# Editing a minibinder against sporulation protein YabP

The target, YabP from Eubacteriales: MEKTQNTMSGHKLIMDARKEARITGVEKVISFEPDLVFLITEAGKMKITGKDMHMTNLDIEKGLLDLTGKVDCICYMTDKENGTFSIKRLFK

The starting binder, 94 residues long: PPPLRPAEYRLILSFEDVKDEDGKDMIRITIEVYRDGERIYRKVVVVPAGSTLVLLIFEKDGIIYIPINIYDEDGNLIVPILLLLPAEVPVENN

Predicted complex (target, then binder):
């Protein structure tokens, strides 16, 4: 049996005081705008809306993304059967 | 036994600046879960503005675990939330 627990994603979100956030398990940054961020994570598609958001660190090899800004909403969409994402499908 | 299919979930966290009765800066956090387009969970909490939210998502033995913990500025756990969601649901009820 593998040492890791194969029954889970490695996704973690830490948000300090609506000023900064650290996100792990990031597989791809689809887009990053000051008011809209789209990510693909181990937990599925992740949409972040807010104000004055800036990427302060990105390490795709480690799956790490850090941002600053005032986060208003975070939406996760789980999709076990769909390995393909498009920006139009995320807005649905 | 009824056949199973993957459920489609959407987890939504919303954040709003508010004031408590004494004018202290707070954050209102709304947590919602939709399964196949229907809301199955909604919780609202209000915490100090300097609080830290820590969220994990993992699946074990067909259950999706979503611990959502909020800590105050001193590191004390003030809101413990654990969501347990079946990863699969019966296909079309009889």
């Amino acid at each position: 049996m593998e040492k890791t627990q194969n029954t889970m994603s490695g996704h973690k979100l830490i948000m300090d005081a609506r000023k900064e956030a650290r996100i792990t398990g990031v597989e791809k940054v689809i887009s990053f705008e000051p008011d809209l961020v789209f990510l693909i994570t181990e937990a599925g598609k992740m949409k972040i809306t807010g104000k004055d958001m800036h990427m302060t660190n990105l390490d795709i090899e480690k799956g790490l993304l850090d941002l600053t800004g005032k986060v208003d909403c975070i939406c996760y969409m789980t999709d076990k059967e769909n390995g393909t994402f498009s920006i139009k499908r995320l807005f649905k | 036994p009824p056949p199973l299919r993957p459920a489609e979930y959407r987890l939504i966290l919303s954040f709003e600046d508010v004031k408590d009765e004494d004018g202290k800066d707070m954050i209102r956090i709304t947590i919602e879960v939709y399964r196949d387009g229907e809301r199955i969970y909604r919780k609202v909490v209000v915490v100090p503005a300097g609080s830290t939210l820590v969220l994990l998502i993992f699946e074990k033995d067909g259950i999706i675990y979503i611990p959502i913990n909020i800590y105050d500025e001193d590191g004390n756990l003030i809101v413990p939330i654990l969501l347990l969601l079946p990863a699969e649901v019966p296909v079309e009820n009889n």

The site centres on two target strands, H11 to D16 and K70 to M77. Binder strand 4 pairs with the first through backbone hydrogen bonds, and binder strand 1 pairs with the second. The target offers nonpolar surface at M15, I74 and Y76, and positive charges at K12, R18 and K70.

All structures and outcomes here are computed, and none is measured. Each variant is compared with the template, the best design so far. Residues belong to the binder unless assigned to the target.

## 1. L55H

L55, in strand 4, pairs its backbone with target L13 and rests against target Y76. Does binding get worse or better with L55H?

Prediction: Most likely neither, so the template stays. Histidine keeps both contacts, packs against target L13 and hydrogen-bonds to target Y76. The cost of partly burying a polar ring may cancel these gains.

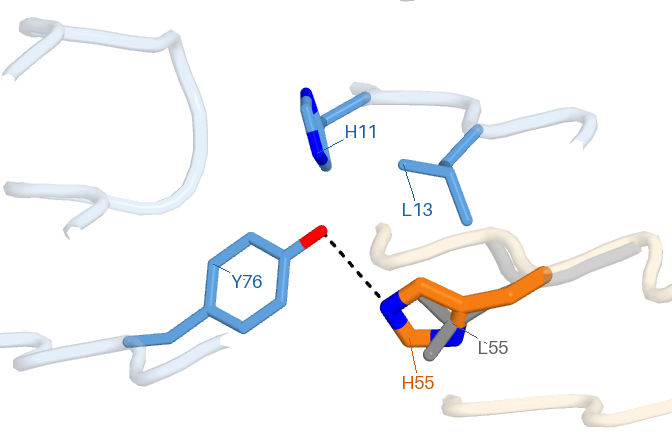
L55H with target H11, L13 and Y76; the old side chain is gray, the new one orange and the target's residues blue. Each close-up shows one of several predicted models, with close polar atoms joined by dashes; the discussion ignores those that don't recur across predictions.

## 2. F15M+A49Y

F15, in strand 1, nestles among target M15, R18, V71 and I74 and pairs with the backbone of target D72. Loop residue A49 grazes target A17. Would ordering F15M+A49Y give a better binder?

Prediction: No, a far worse one is expected. The variant cannot be placed reliably on the target. Loss of the aromatic ring is a plausible cause, but the two edits are not separated here.

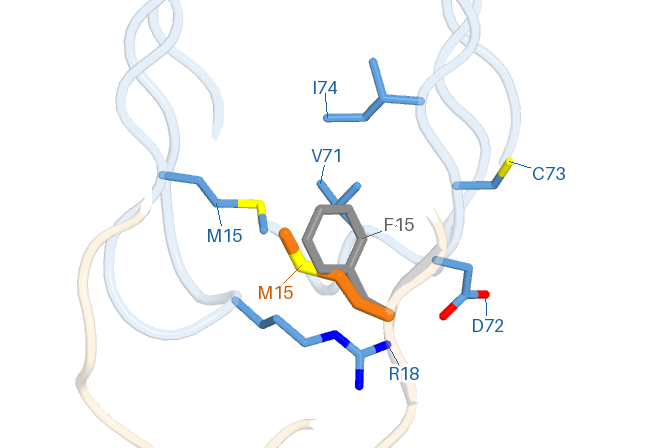
F15M, laid onto the template's pose, with target M15, R18, V71 and I74.

## 3. F15S

The same phenylalanine, packed between the two target strands, now changes alone. What does F15S do to binding?

Prediction: It greatly impairs modelled binding, and no dependable complex emerges. Small, polar serine probably cannot fill the largely nonpolar space that the ring occupies.

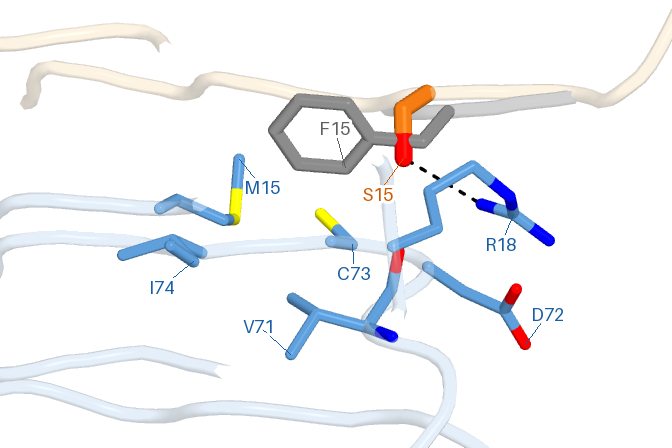
F15S with target M15, R18, V71 and I74.

## 4. L13K+K60L

L13, in strand 1, pairs with the backbone of target I74, while K60, in strand 4, has no lasting target contact. Is binding worse or better with L13K+K60L?

Prediction: Far worse, most likely. The binder's placement becomes uncertain. Lysine at 13 may bring a charge into nonpolar surroundings, though K60L could also contribute.

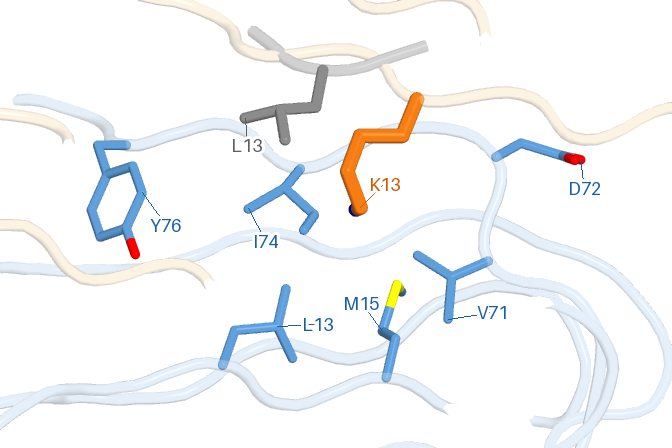
L13K with target L13, M15, I74 and Y76.

## 5. I57L+F58M

In strand 4, I57 pairs with target H11 and packs against target H11, A43 and Y76. F58 makes no consistent contact. Would ordering I57L+F58M improve on the template?

Prediction: No, the computed result is a worse binder, with no trustworthy pose. The β-branched isoleucine may suit this strand better than leucine, but neither edit is tested alone.

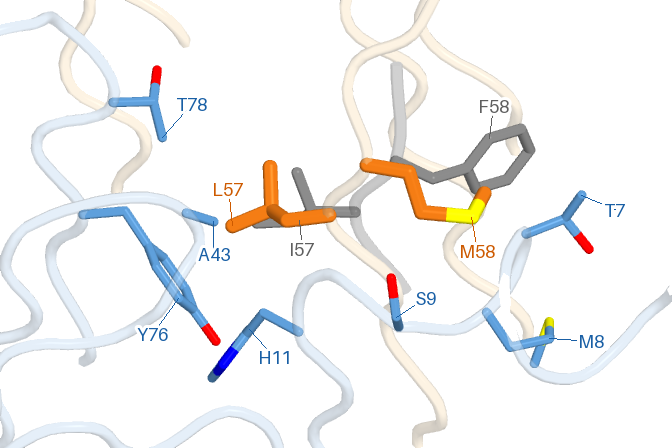
I57L+F58M with target S9, H11, A43 and Y76.

## 6. R10E

R10, in strand 1, lies against target C75. What does R10E do to binding?

Prediction: It greatly enhances predicted binding, and R10E enters the template. Glutamate only brushes target C75, Y76 and M77, so direct contacts do not explain the gain. The charge reversal may suit a neighbourhood that includes target R89 and K92.

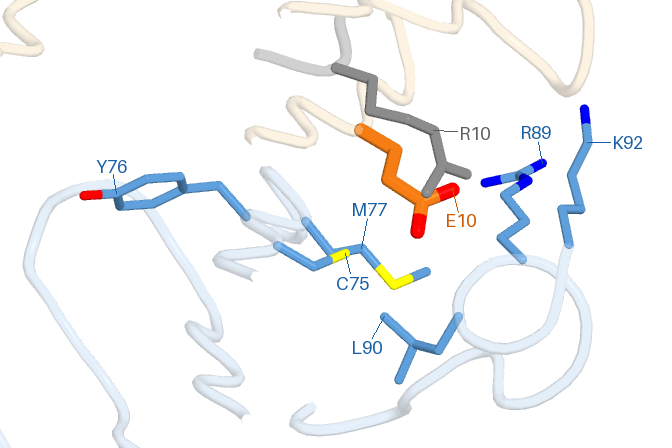
R10E with target C75, Y76, M77, R89 and K92.

## 7. L55F

L55 still pairs with target L13 and leans on target Y76. Does binding get worse or better with L55F?

Prediction: Worse, most likely. Phenylalanine keeps those contacts and adds packing against target L13, while L53 gains packing against target M15. These contacts do not account for the loss. Perhaps the site accommodates leucine or histidine more easily than this larger ring.

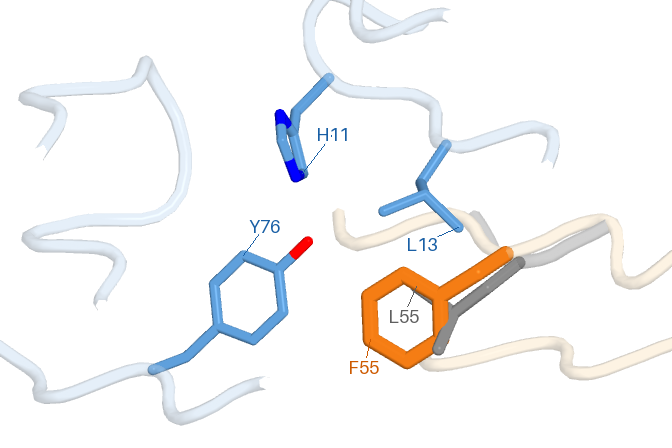
L55F with target H11, L13 and Y76.

## 8. S51E

S51, in a loop, forms a backbone hydrogen bond with target A17. Would ordering S51E give a better binder?

Prediction: No, an equivalent one is expected, and the template keeps serine. Glutamate makes the same bond, probably because a backbone contact depends little on the side chain.

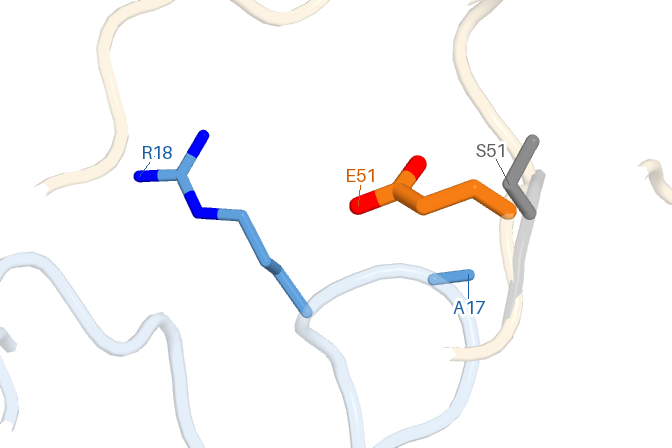
S51E with target A17 and R18.

## 9. I12T

I12, in strand 1, packs against target C75. How does I12T affect binding?

Prediction: It leaves modelled binding about unchanged and is not kept. Threonine makes only light contact with target C73, I74 and C75. It is also β-branched, so supporting the strand may matter more here than close packing.

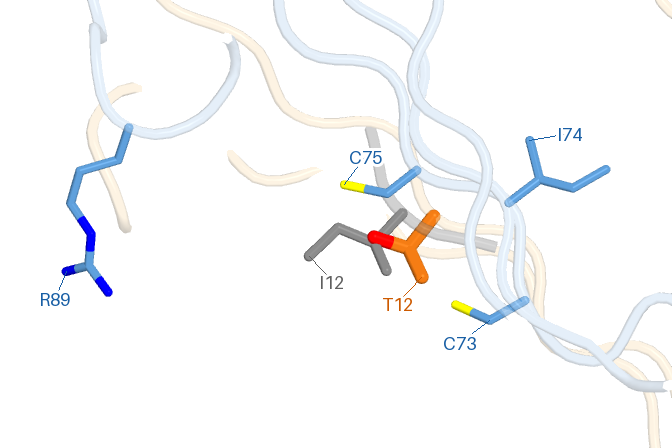
I12T with target C73, I74, C75 and R89.

## 10. L11I+A87E

L11, in strand 1, meets target Y76 through both backbone pairing and packing. Loop residue A87 has no regular target contact. Is binding worse or better with L11I+A87E?

Prediction: Better, most likely, and both edits join the template. I11 keeps leucine's contacts, E87 finds no stable partner in this model, and Y9 loses its packing against target T78. Isoleucine's preference for strands or the added negative charge could be responsible.

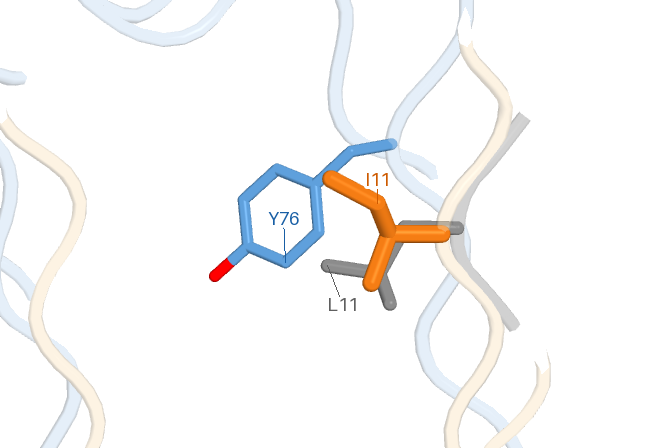
L11I with target Y76.

## 11. I11L

I11 pairs with and packs against target Y76. Would ordering I11L, which restores leucine while keeping E87, give a better binder?

Prediction: No, a worse one is predicted. Leucine retains both contacts, though E10 loses packing against target C75. This isolates a benefit from isoleucine at 11, possibly because its branching steadies the strand.

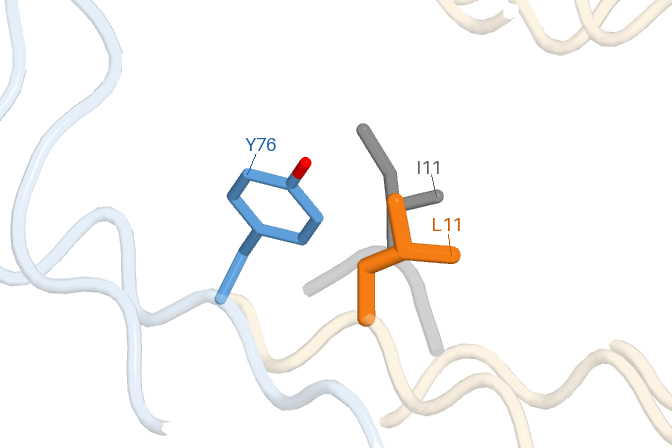
I11L with target Y76.

## 12. L53W+F58M

In strand 4, L53 pairs with the backbone of target M15, and F58 now skims target S9. What does L53W+F58M do to binding?

Prediction: It severely impairs computed binding. Tryptophan keeps the backbone bond and presses against target M15 and R18. M58 has no persistent contact, and E10 loses packing against target C75. Tryptophan may crowd the patch used by binder F15, but F58M, also present in variant 5, could be at fault.

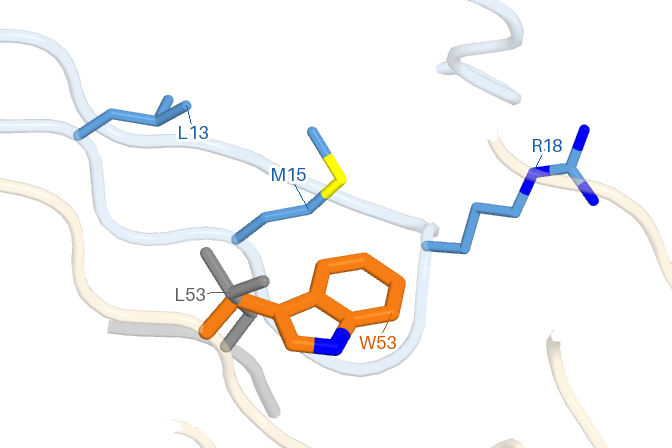
L53W with target L13, M15 and R18.

## 13. E10K+I11L

In the current template, E10 rests against target C75, and I11 pairs with and packs against target Y76. Does binding get worse or better with E10K+I11L?

Prediction: Far worse, most likely. Lysine lies against target C75 and M77, and leucine keeps the contacts with target Y76. The drop exceeds that of I11L alone, suggesting an added penalty for positive charge at 10.

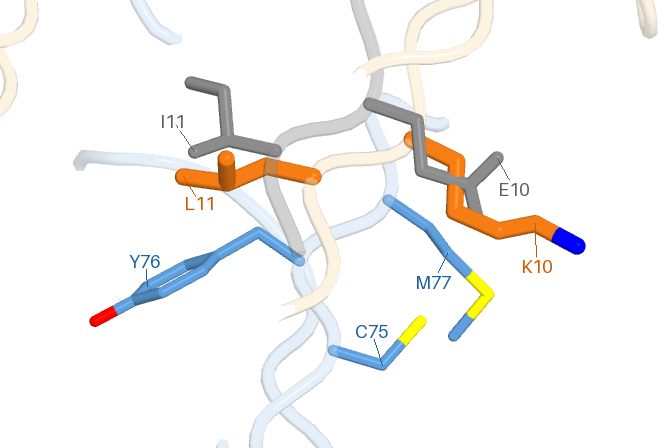
E10K+I11L with target C75, Y76 and M77.

## 14. L56E

L56, in strand 4, sits against target K12. Would ordering L56E improve on the template?

Prediction: Yes, a better binder is expected, and L56E is carried forward. Glutamate still packs against target K12. No salt bridge appears, but a negative charge beside that lysine is plausibly favourable.

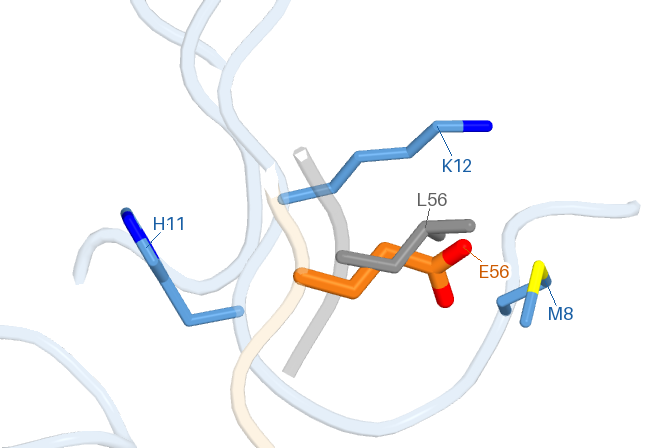
L56E with target M8, H11 and K12.

## 15. D17M

D17, in strand 1, forms salt bridges with target R18 and K70. What does D17M do to binding?

Prediction: It sharply impairs predicted binding, leaving no reliable placement on the target. Neutral methionine cannot form salt bridges, which probably anchor this end of the strand.

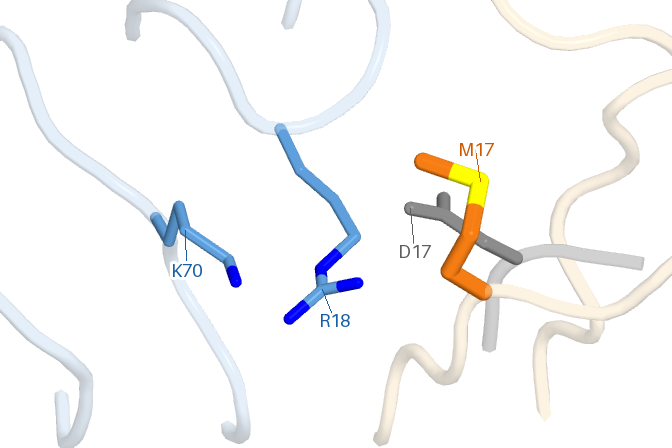
D17M with target R18 and K70.

## 16. E10K

E10 now only lightly touches target C75, Y76 and M77. Is binding worse or better with E10K alone?

Prediction: Far worse, most likely, even though lysine packs against target C75 and M77. Both arginine and lysine fare much worse than glutamate here, suggesting that charge outweighs packing.

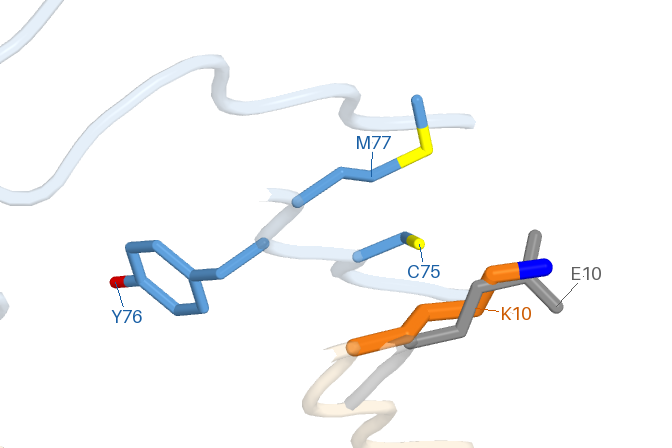
E10K with target C75, Y76 and M77.

## The resulting design and what the target wants

The best design carries R10E+L11I+L56E+A87E and is predicted to bind far better than the start.

Its sequence: PPPLRPAEYEIILSFEDVKDEDGKDMIRITIEVYRDGERIYRKVVVVPAGSTLVLEIFEKDGIIYIPINIYDEDGNLIVPILLLLPEEVPVENN

Its interface is modelled with confidence. Both strand pairings persist, Y9 packs against target T78, and E87 now forms a salt bridge with target K80, although A87E is never tested alone.

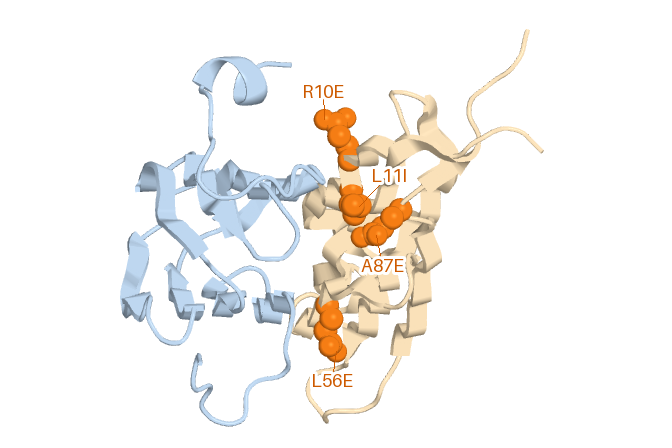
The whole final complex, with the target pale blue, the binder pale orange and the side chains that differ from the start as orange spheres.

The predictions favour a binder that pairs a strand with each of the two target strands and holds strand 1 with an aromatic F15 and an acidic D17, the latter facing target R18 and K70. Around target Y76, they favour isoleucine at 11 and leucine or histidine at 55. Keeping the aliphatic L13, L53 and I57, along with F58, looks prudent, though that evidence comes from paired edits.

They also favour glutamate at 10 and 56, near basic target residues, while glutamate at 51 and threonine at 12 make little difference. They disfavour positive charge at 10, a small polar residue at 15, loss of the acid at 17 and phenylalanine at 55. On this target, extra packing alone is a poor guide to predicted binding.